The target was the fungal small nuclear ribonucleoprotein E.

Target sequence: MSVIMAIARAEVKSPLNPSNMSGSAKVTKIMVQPINLIFRFLQQRSKVQIWLYEQTDIRIEGRIIGFDEFMSLVLDEAAEVTIKDGKRRELGRILLKGDNISLLRGE

Starting minibinder sequence: PSEVERIVREIRRRIRETGSASDDVISELLRLLRENEGDPHLVELILDVIEEALEAMDGNWVVIIFRNQ

Predicted structure:
Amino acid sequence: MSVIMAIARAEVKSPLNPSNMSGSAKVTKIMVQPINLIFRFLQQRSKVQIWLYEQTDIRIEGRIIGFDEFMSLVLDEAAEVTIKDGKRRELGRILLKGDNISLLRGE
Amino acid sequence: PSEVERIVREIRRRIRETGSASDDVISELLRLLRENEGDPHLVELILDVIEEALEAMDGNWVVIIFRNQ
């Protein structure tokens, strides 16, 4: 399992990170634990938009109803949205493997 | 500095001047991050610029980058 790097709005400013690394370039930067932020999205029950790692012509929209420590997500009311024309294909409830996810956007 | 570093610093400058960023800017920064994940200096710079871009945009974002070893 490779090192996970995550950036989250507002929580990236947490002082928990500033002094711990001695400033060395030897360590992959770990800004914020993404599980905590995913949990917030789940609690809010809001729609999220998901950008995929290898397939950039579509995005997935849906509501997070479950996740695990590997950042795999269960989405409900999921849809595949084609970026060029905005065409939607409803997928219902799906599992997204965490290693296909580049970015989660709230709302 | 490398061509990538120059591009990323120009993106940062534009974000700071306009106070805004678009989805296309985020997409480009994520691509550059993926293509340069072996250079810790560039990774740190790109992540800083992604953070600045996301703060200039409306909404809540989480960026998740998996590394294959």

All structures and effects on binding described here were computed by a prediction model, not measured in a laboratory.

## Variant 1: P40M and G59D

Predicted affinity was essentially unaltered by P40M and G59D. Position 40, in the binder's third helix, made no consistent target contact as either residue. In the following loop, G59 had only grazed target R9, whereas D59 formed a salt bridge with target R105, and binder E55 gained another with target R9. These charge pairs brought no net benefit, and the starting design remained the parent.

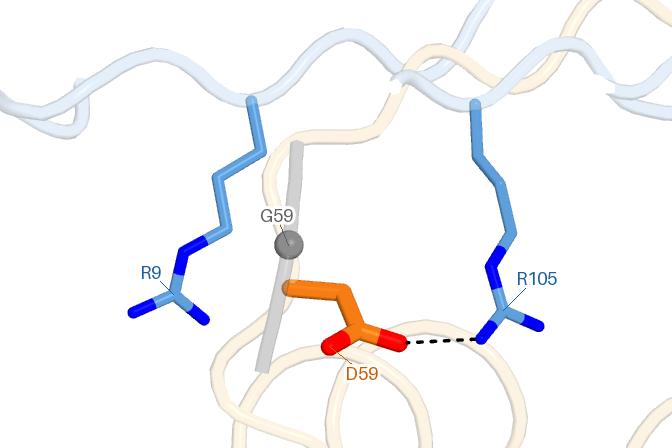
G59D near target R9 and R105, with the old side chain gray, the new one orange and target residues blue. Throughout, dashed lines are the polar contacts of just the one model drawn; the text goes by what most predictions agree on, which may be fewer bonds.

## Variant 2: N60V

The N60V variant's modelled affinity was higher than the parent's. In the binder's strand, N60 had rested against target F41. Valine kept the backbone hydrogen bond to target G106 but packed against target A10 and L37, while binder V62 gained contact with target P34. A nonpolar, strand-favoring residue probably suited this hydrophobic patch, and N60V was carried forward.

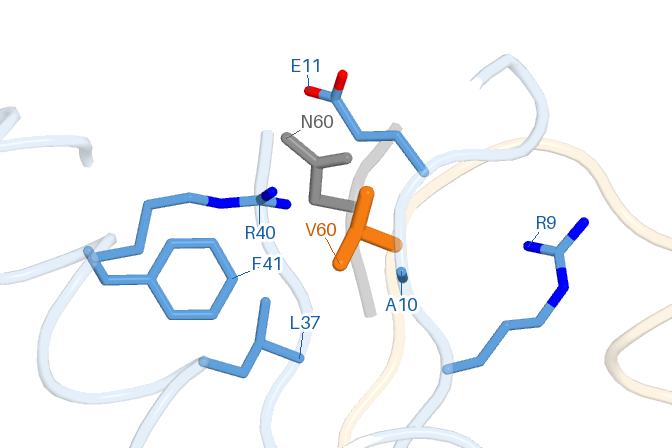
N60V among target A10, L37, R40 and F41.

## Variant 3: V60D

Set against the new parent, V60D came out behind in predicted affinity. Aspartate lost the packing on target A10 and L37 and the backbone bond to target G106, and merely brushed target R9. Desolvating a carboxylate against nonpolar groups is costly, which may explain this withdrawal. A new salt bridge between binder E51 and target K29 did not compensate.

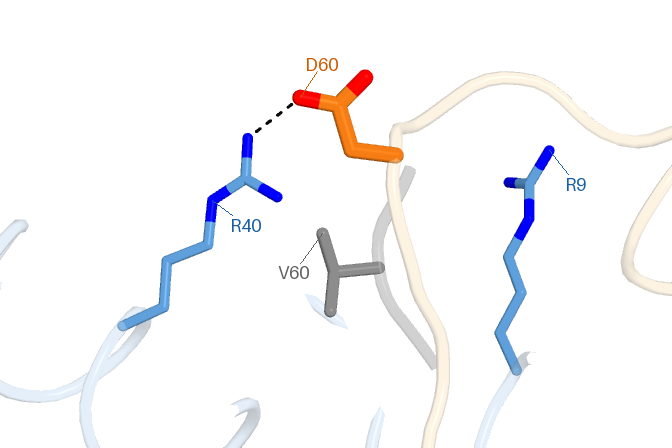
V60D near target R9 and R40, with the parent laid onto the variant's pose.

## Variant 4: V60Y and I64F

With V60Y and I64F, the binder was expected to grip the target less well. Both strand positions had made backbone bonds to the target, and I64 had also packed against target M71 and I101. The variant could not be placed reliably. Aromatic rings may have been too bulky, but neither mutation could be blamed individually.

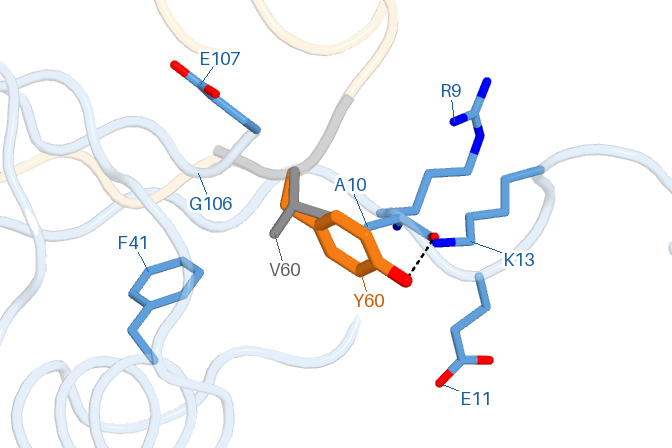
V60Y with target R9, A10, F41 and G106.

## Variant 5: V63L

V63L, within the binder's strand, was predicted to favor binding. Leucine preserved valine's backbone bond to target I7 and its contact with target L103, and added packing against that same I7. Binder L54 also reached target L103, and binder F66 met target M1 and V3. The longer side chain apparently filled the space better, and this variant became the parent.

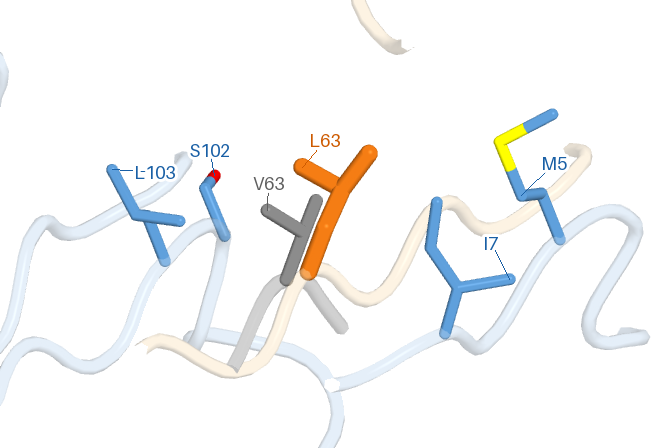
V63L beside target M5, I7, S102 and L103.

## Variant 6: D23Q and D58Y

Computed affinity was severely compromised by D23Q with D58Y. In the binder's second helix, D23 had lain against target W51 and formed salt bridges with target R59 and R105, while binder loop residue D58 had paired with target K29. No dependable binding arrangement emerged. Removing two negative charges facing basic residues was a plausible cause, although their separate contributions were unresolved.

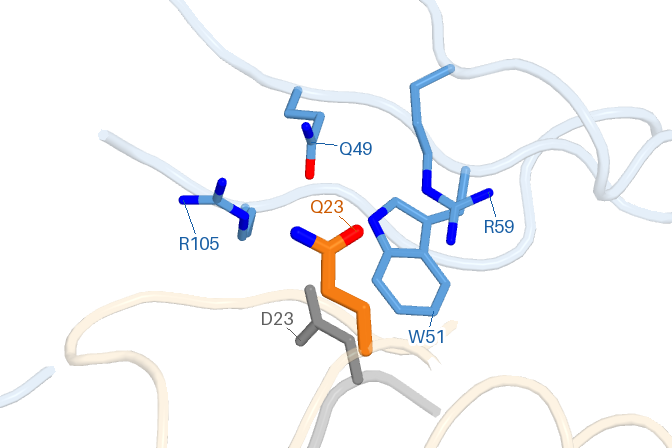
D23Q with target Q49, W51, R59 and R105.

## Variant 7: W61K

The W61K variant's predicted affinity was far lower than the parent's. This strand tryptophan had covered target I7, A8 and R9, sharing a backbone bond with the last. With lysine, the binder's position became uncertain. The change presumably sacrificed a broad packing surface while placing positive charge near a target arginine.

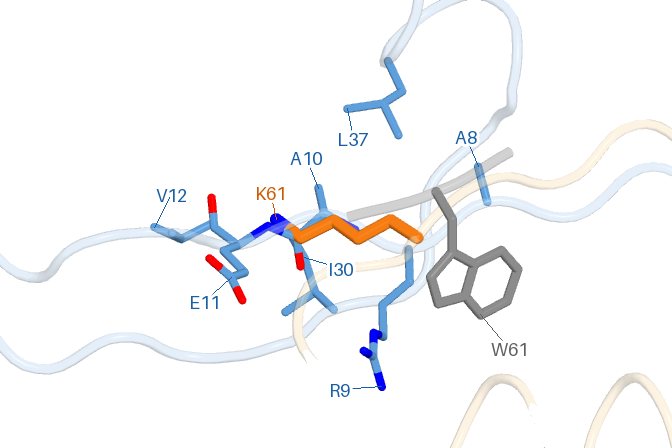
W61K near target A8, R9 and A10, with the variant laid onto the parent's pose.

## Variant 8: S27L and W61I

The combination of S27L and W61I fell far behind the parent in modelled affinity. In the second helix, L27 packed against target W51, which serine had scarcely reached, but binder L30 lost its contact there. I61 retained the backbone bond to target R9, yet traded tryptophan's broad packing for target L103 alone. Binder L54 and D58 also lost their partners, target L103 and K29. Removal of the ring may have mattered, but was not isolated from S27L.

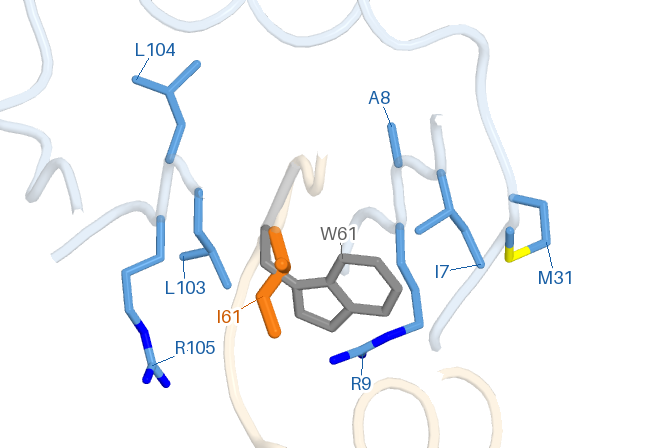
W61I among target I7, A8, R9 and L103.

## Variant 9: D23P and V60N

With D23P and V60N, the binder's predicted hold on the target was much weaker, and no trustworthy pose was obtained. Proline removed the charge that had engaged target R59 and R105 and may have disturbed the second helix. Asparagine reversed the earlier beneficial mutation, replacing a valine that by then touched target R9, A10, E11 and F41. Either change could have contributed.

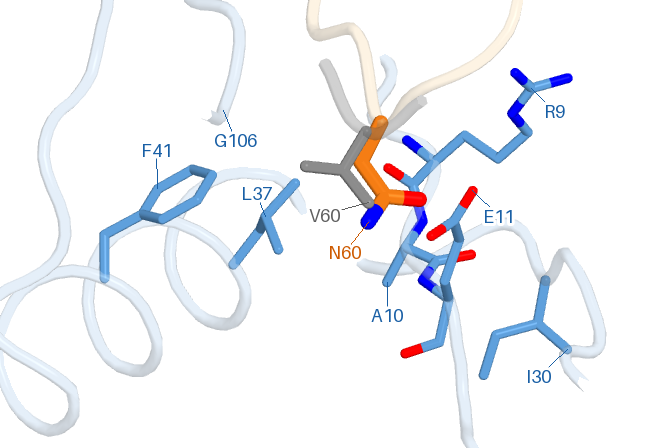
V60N near target R9, A10, E11 and F41, with the variant laid onto the parent's pose.

## Variant 10: L63I

L63I strongly disfavored binding in the prediction. Isoleucine kept the backbone bond to target I7 and contact with target L103 but, like the original valine, did not pack against target I7. Binder L54 and D58 again lost their partners, although binder W61 reached target R105. Branching close to the backbone seemed to fit this site less well than leucine's more distant fork.

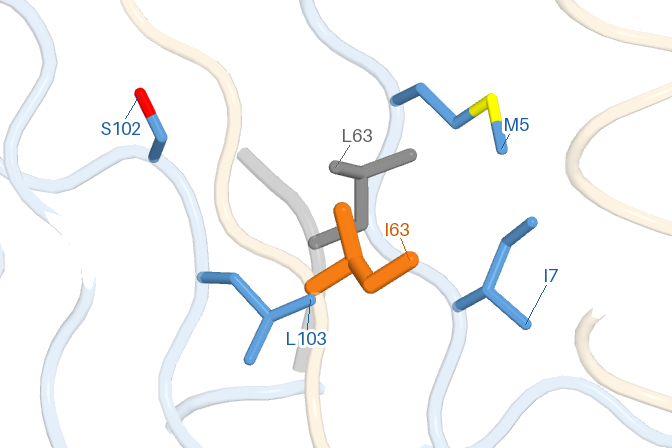
L63I beside target M5, I7, S102 and L103.

## Variant 11: D58A and F66K

Expected affinity was reduced by the loop mutations D58A and F66K. Alanine exchanged the salt bridge with target K29 for a backbone hydrogen bond to target R105. F66 had packed against target M1, V3, G98 and D99; lysine kept only the last of these, while hydrogen bonding to the backbone of target D99 and I101. The new polar contacts apparently did not repay the combined losses.

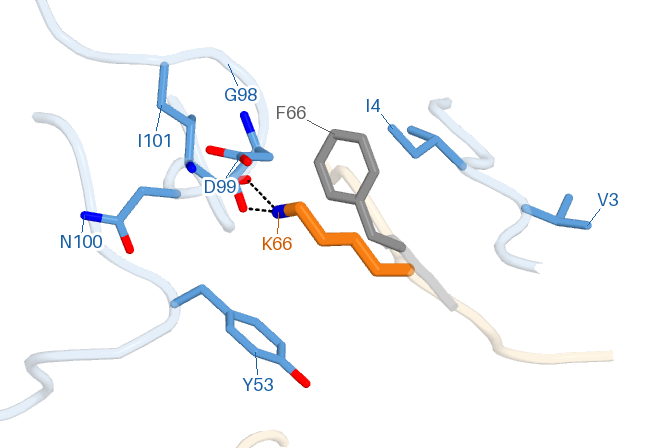
F66K among target V3, G98, D99 and I101.

## Variant 12: L47M and G59T

Compared with the parent, the variant carrying L47M and G59T had lower computed affinity. In the third helix, methionine kept leucine's contact with target M5 and added target I4. Threonine, however, only skimmed the target, and the backbone bonds from binder positions 59 and 57 to target R9 disappeared. Its branched side chain may have hindered the loop, which had earlier tolerated aspartate, though L47M could also have been responsible.

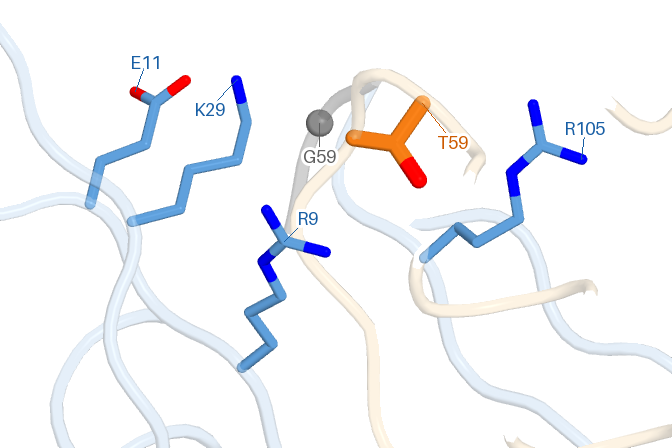
G59T near target R9, E11, K29 and R105.

## Variant 13: V62I and I65P

Together, V62I and I65P came out ahead of the parent in predicted affinity. In the strand, I62 kept valine's contacts with target P34, L37 and L104, and exchanged target A8 for I38 and M71. Just beyond it, proline, which lacks an amide hydrogen, gave up isoleucine's packing and backbone bonds with target I4 and M5 for a backbone hydrogen bond to target Y53.

The binder shifted, bringing its R34 to target S102 and its R67 to target Y53 and E54, while releasing some bonds to target R9 and K29. Fuller hydrophobic packing, the repositioned tail or both may have helped, and both mutations were carried forward.

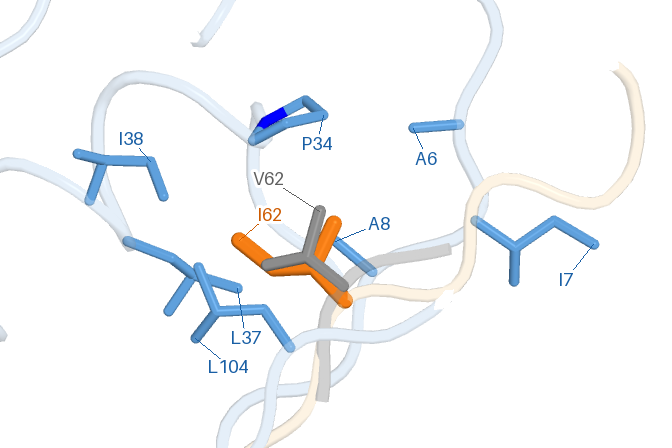
V62I among target P34, L37, I38 and L104.

## Variant 14: I62F

With I62F, the binder was predicted to grip the target far less well. Isoleucine had nestled among target P34, L37, I38 and M71, whereas phenylalanine yielded no credible placement of the binder. A pocket that accepted valine and isoleucine was probably too confined for a rigid ring.

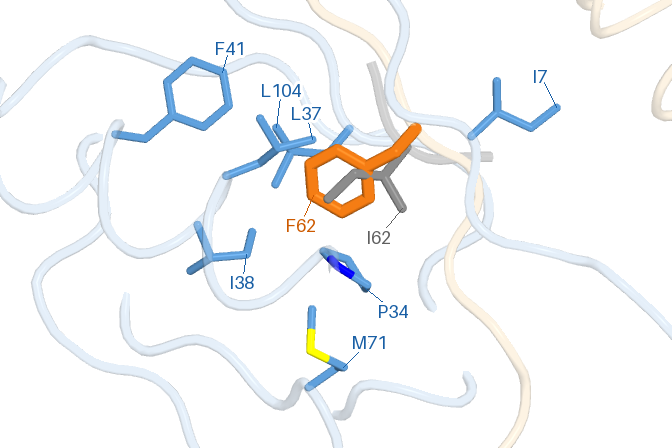
I62F with target P34, L37, I38 and M71.

## Variant 15: L47I and L63F

L47I with L63F disfavored modelled binding. Binder position 47 had no persistent target contact before or after. F63 lost leucine's packing on target L103, and its backbone bond moved from target I7 to M5, while binder W61 left target R9 and bonded to target I7. The ring may have fitted poorly, although an effect of L47I within the binder could not be excluded.

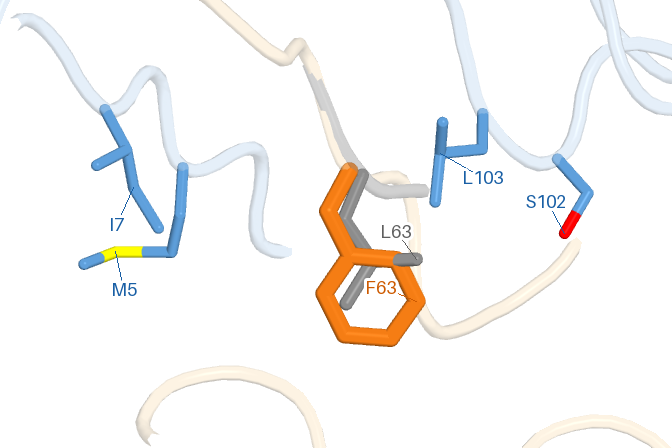
L63F beside target M5, I7, S102 and L103.

## Variant 16: E55L and W61F

Predicted affinity was improved by E55L with W61F. In the third helix, leucine gave up glutamate's salt bridge with target R9 and packed against target I7 and K29. In the strand, F61 packed against target L103 and R105 instead of I7 and R9, and its backbone bond moved from target R9 to I7. Binder E51 gained a salt bridge with target K29, and binder L54 moved from target L103 to I7. The helix appeared to cover surface vacated by tryptophan, but neither mutation was tested alone. Both were retained.

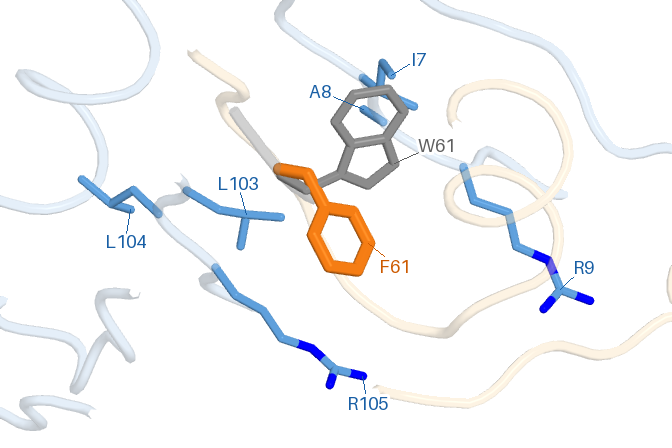
W61F among target I7, R9, L103 and R105.

## The final design and the target's preferences

Variant 16 was the best design, with far better predicted binding than the starting minibinder. It carried E55L, N60V, W61F, V62I, V63L and I65P.

Final sequence: PSEVERIVREIRRRIRETGSASDDVISELLRLLRENEGDPHLVELILDVIEEALLAMDGVFILIPFRNQ

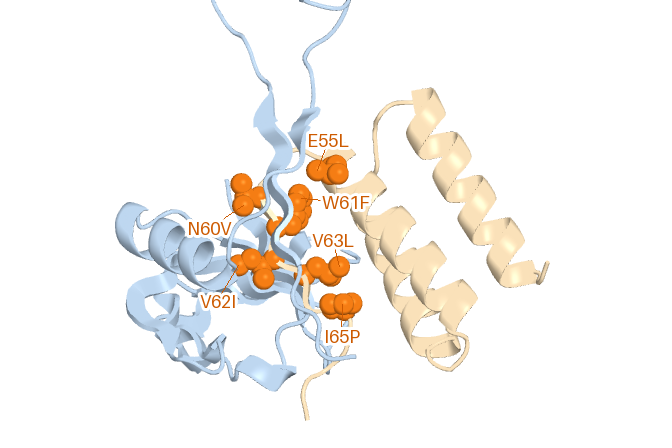
The final complex, with the target pale blue, the binder pale orange and side chains that differ from the start as orange spheres.

The predictions favored an interface built on binder strand positions 60 to 64, whose backbone paired with target S102, L104 and G106 on one side and target M5 and I7 on the other. Branched aliphatic residues suited one face: valine at 60 near target L37 and F41, isoleucine at 62 against target P34, L37 and I38, and isoleucine at 64 against target M71 and I101. On the opposite face, the best design placed an aromatic residue at 61 and leucine at 63 over target L103.

Around this strand, the favored binder kept an acidic residue at 23 for target R59 and R105, and used aliphatic residues at 26 and 30 for target W51 and at 54 and 55 for target I7. Its tail, with proline at 65, engaged target Y53 and E54.

The predictions argued most directly against aspartate or asparagine at binder position 60, lysine at 61, phenylalanine at 62 and β-branched residues at 63. More tentatively, because the evidence came from paired mutations, they discouraged aromatic rings at 60, 63 and 64, loss of the rings at 61 and 66, and removal of the negative charges at 23 and 58.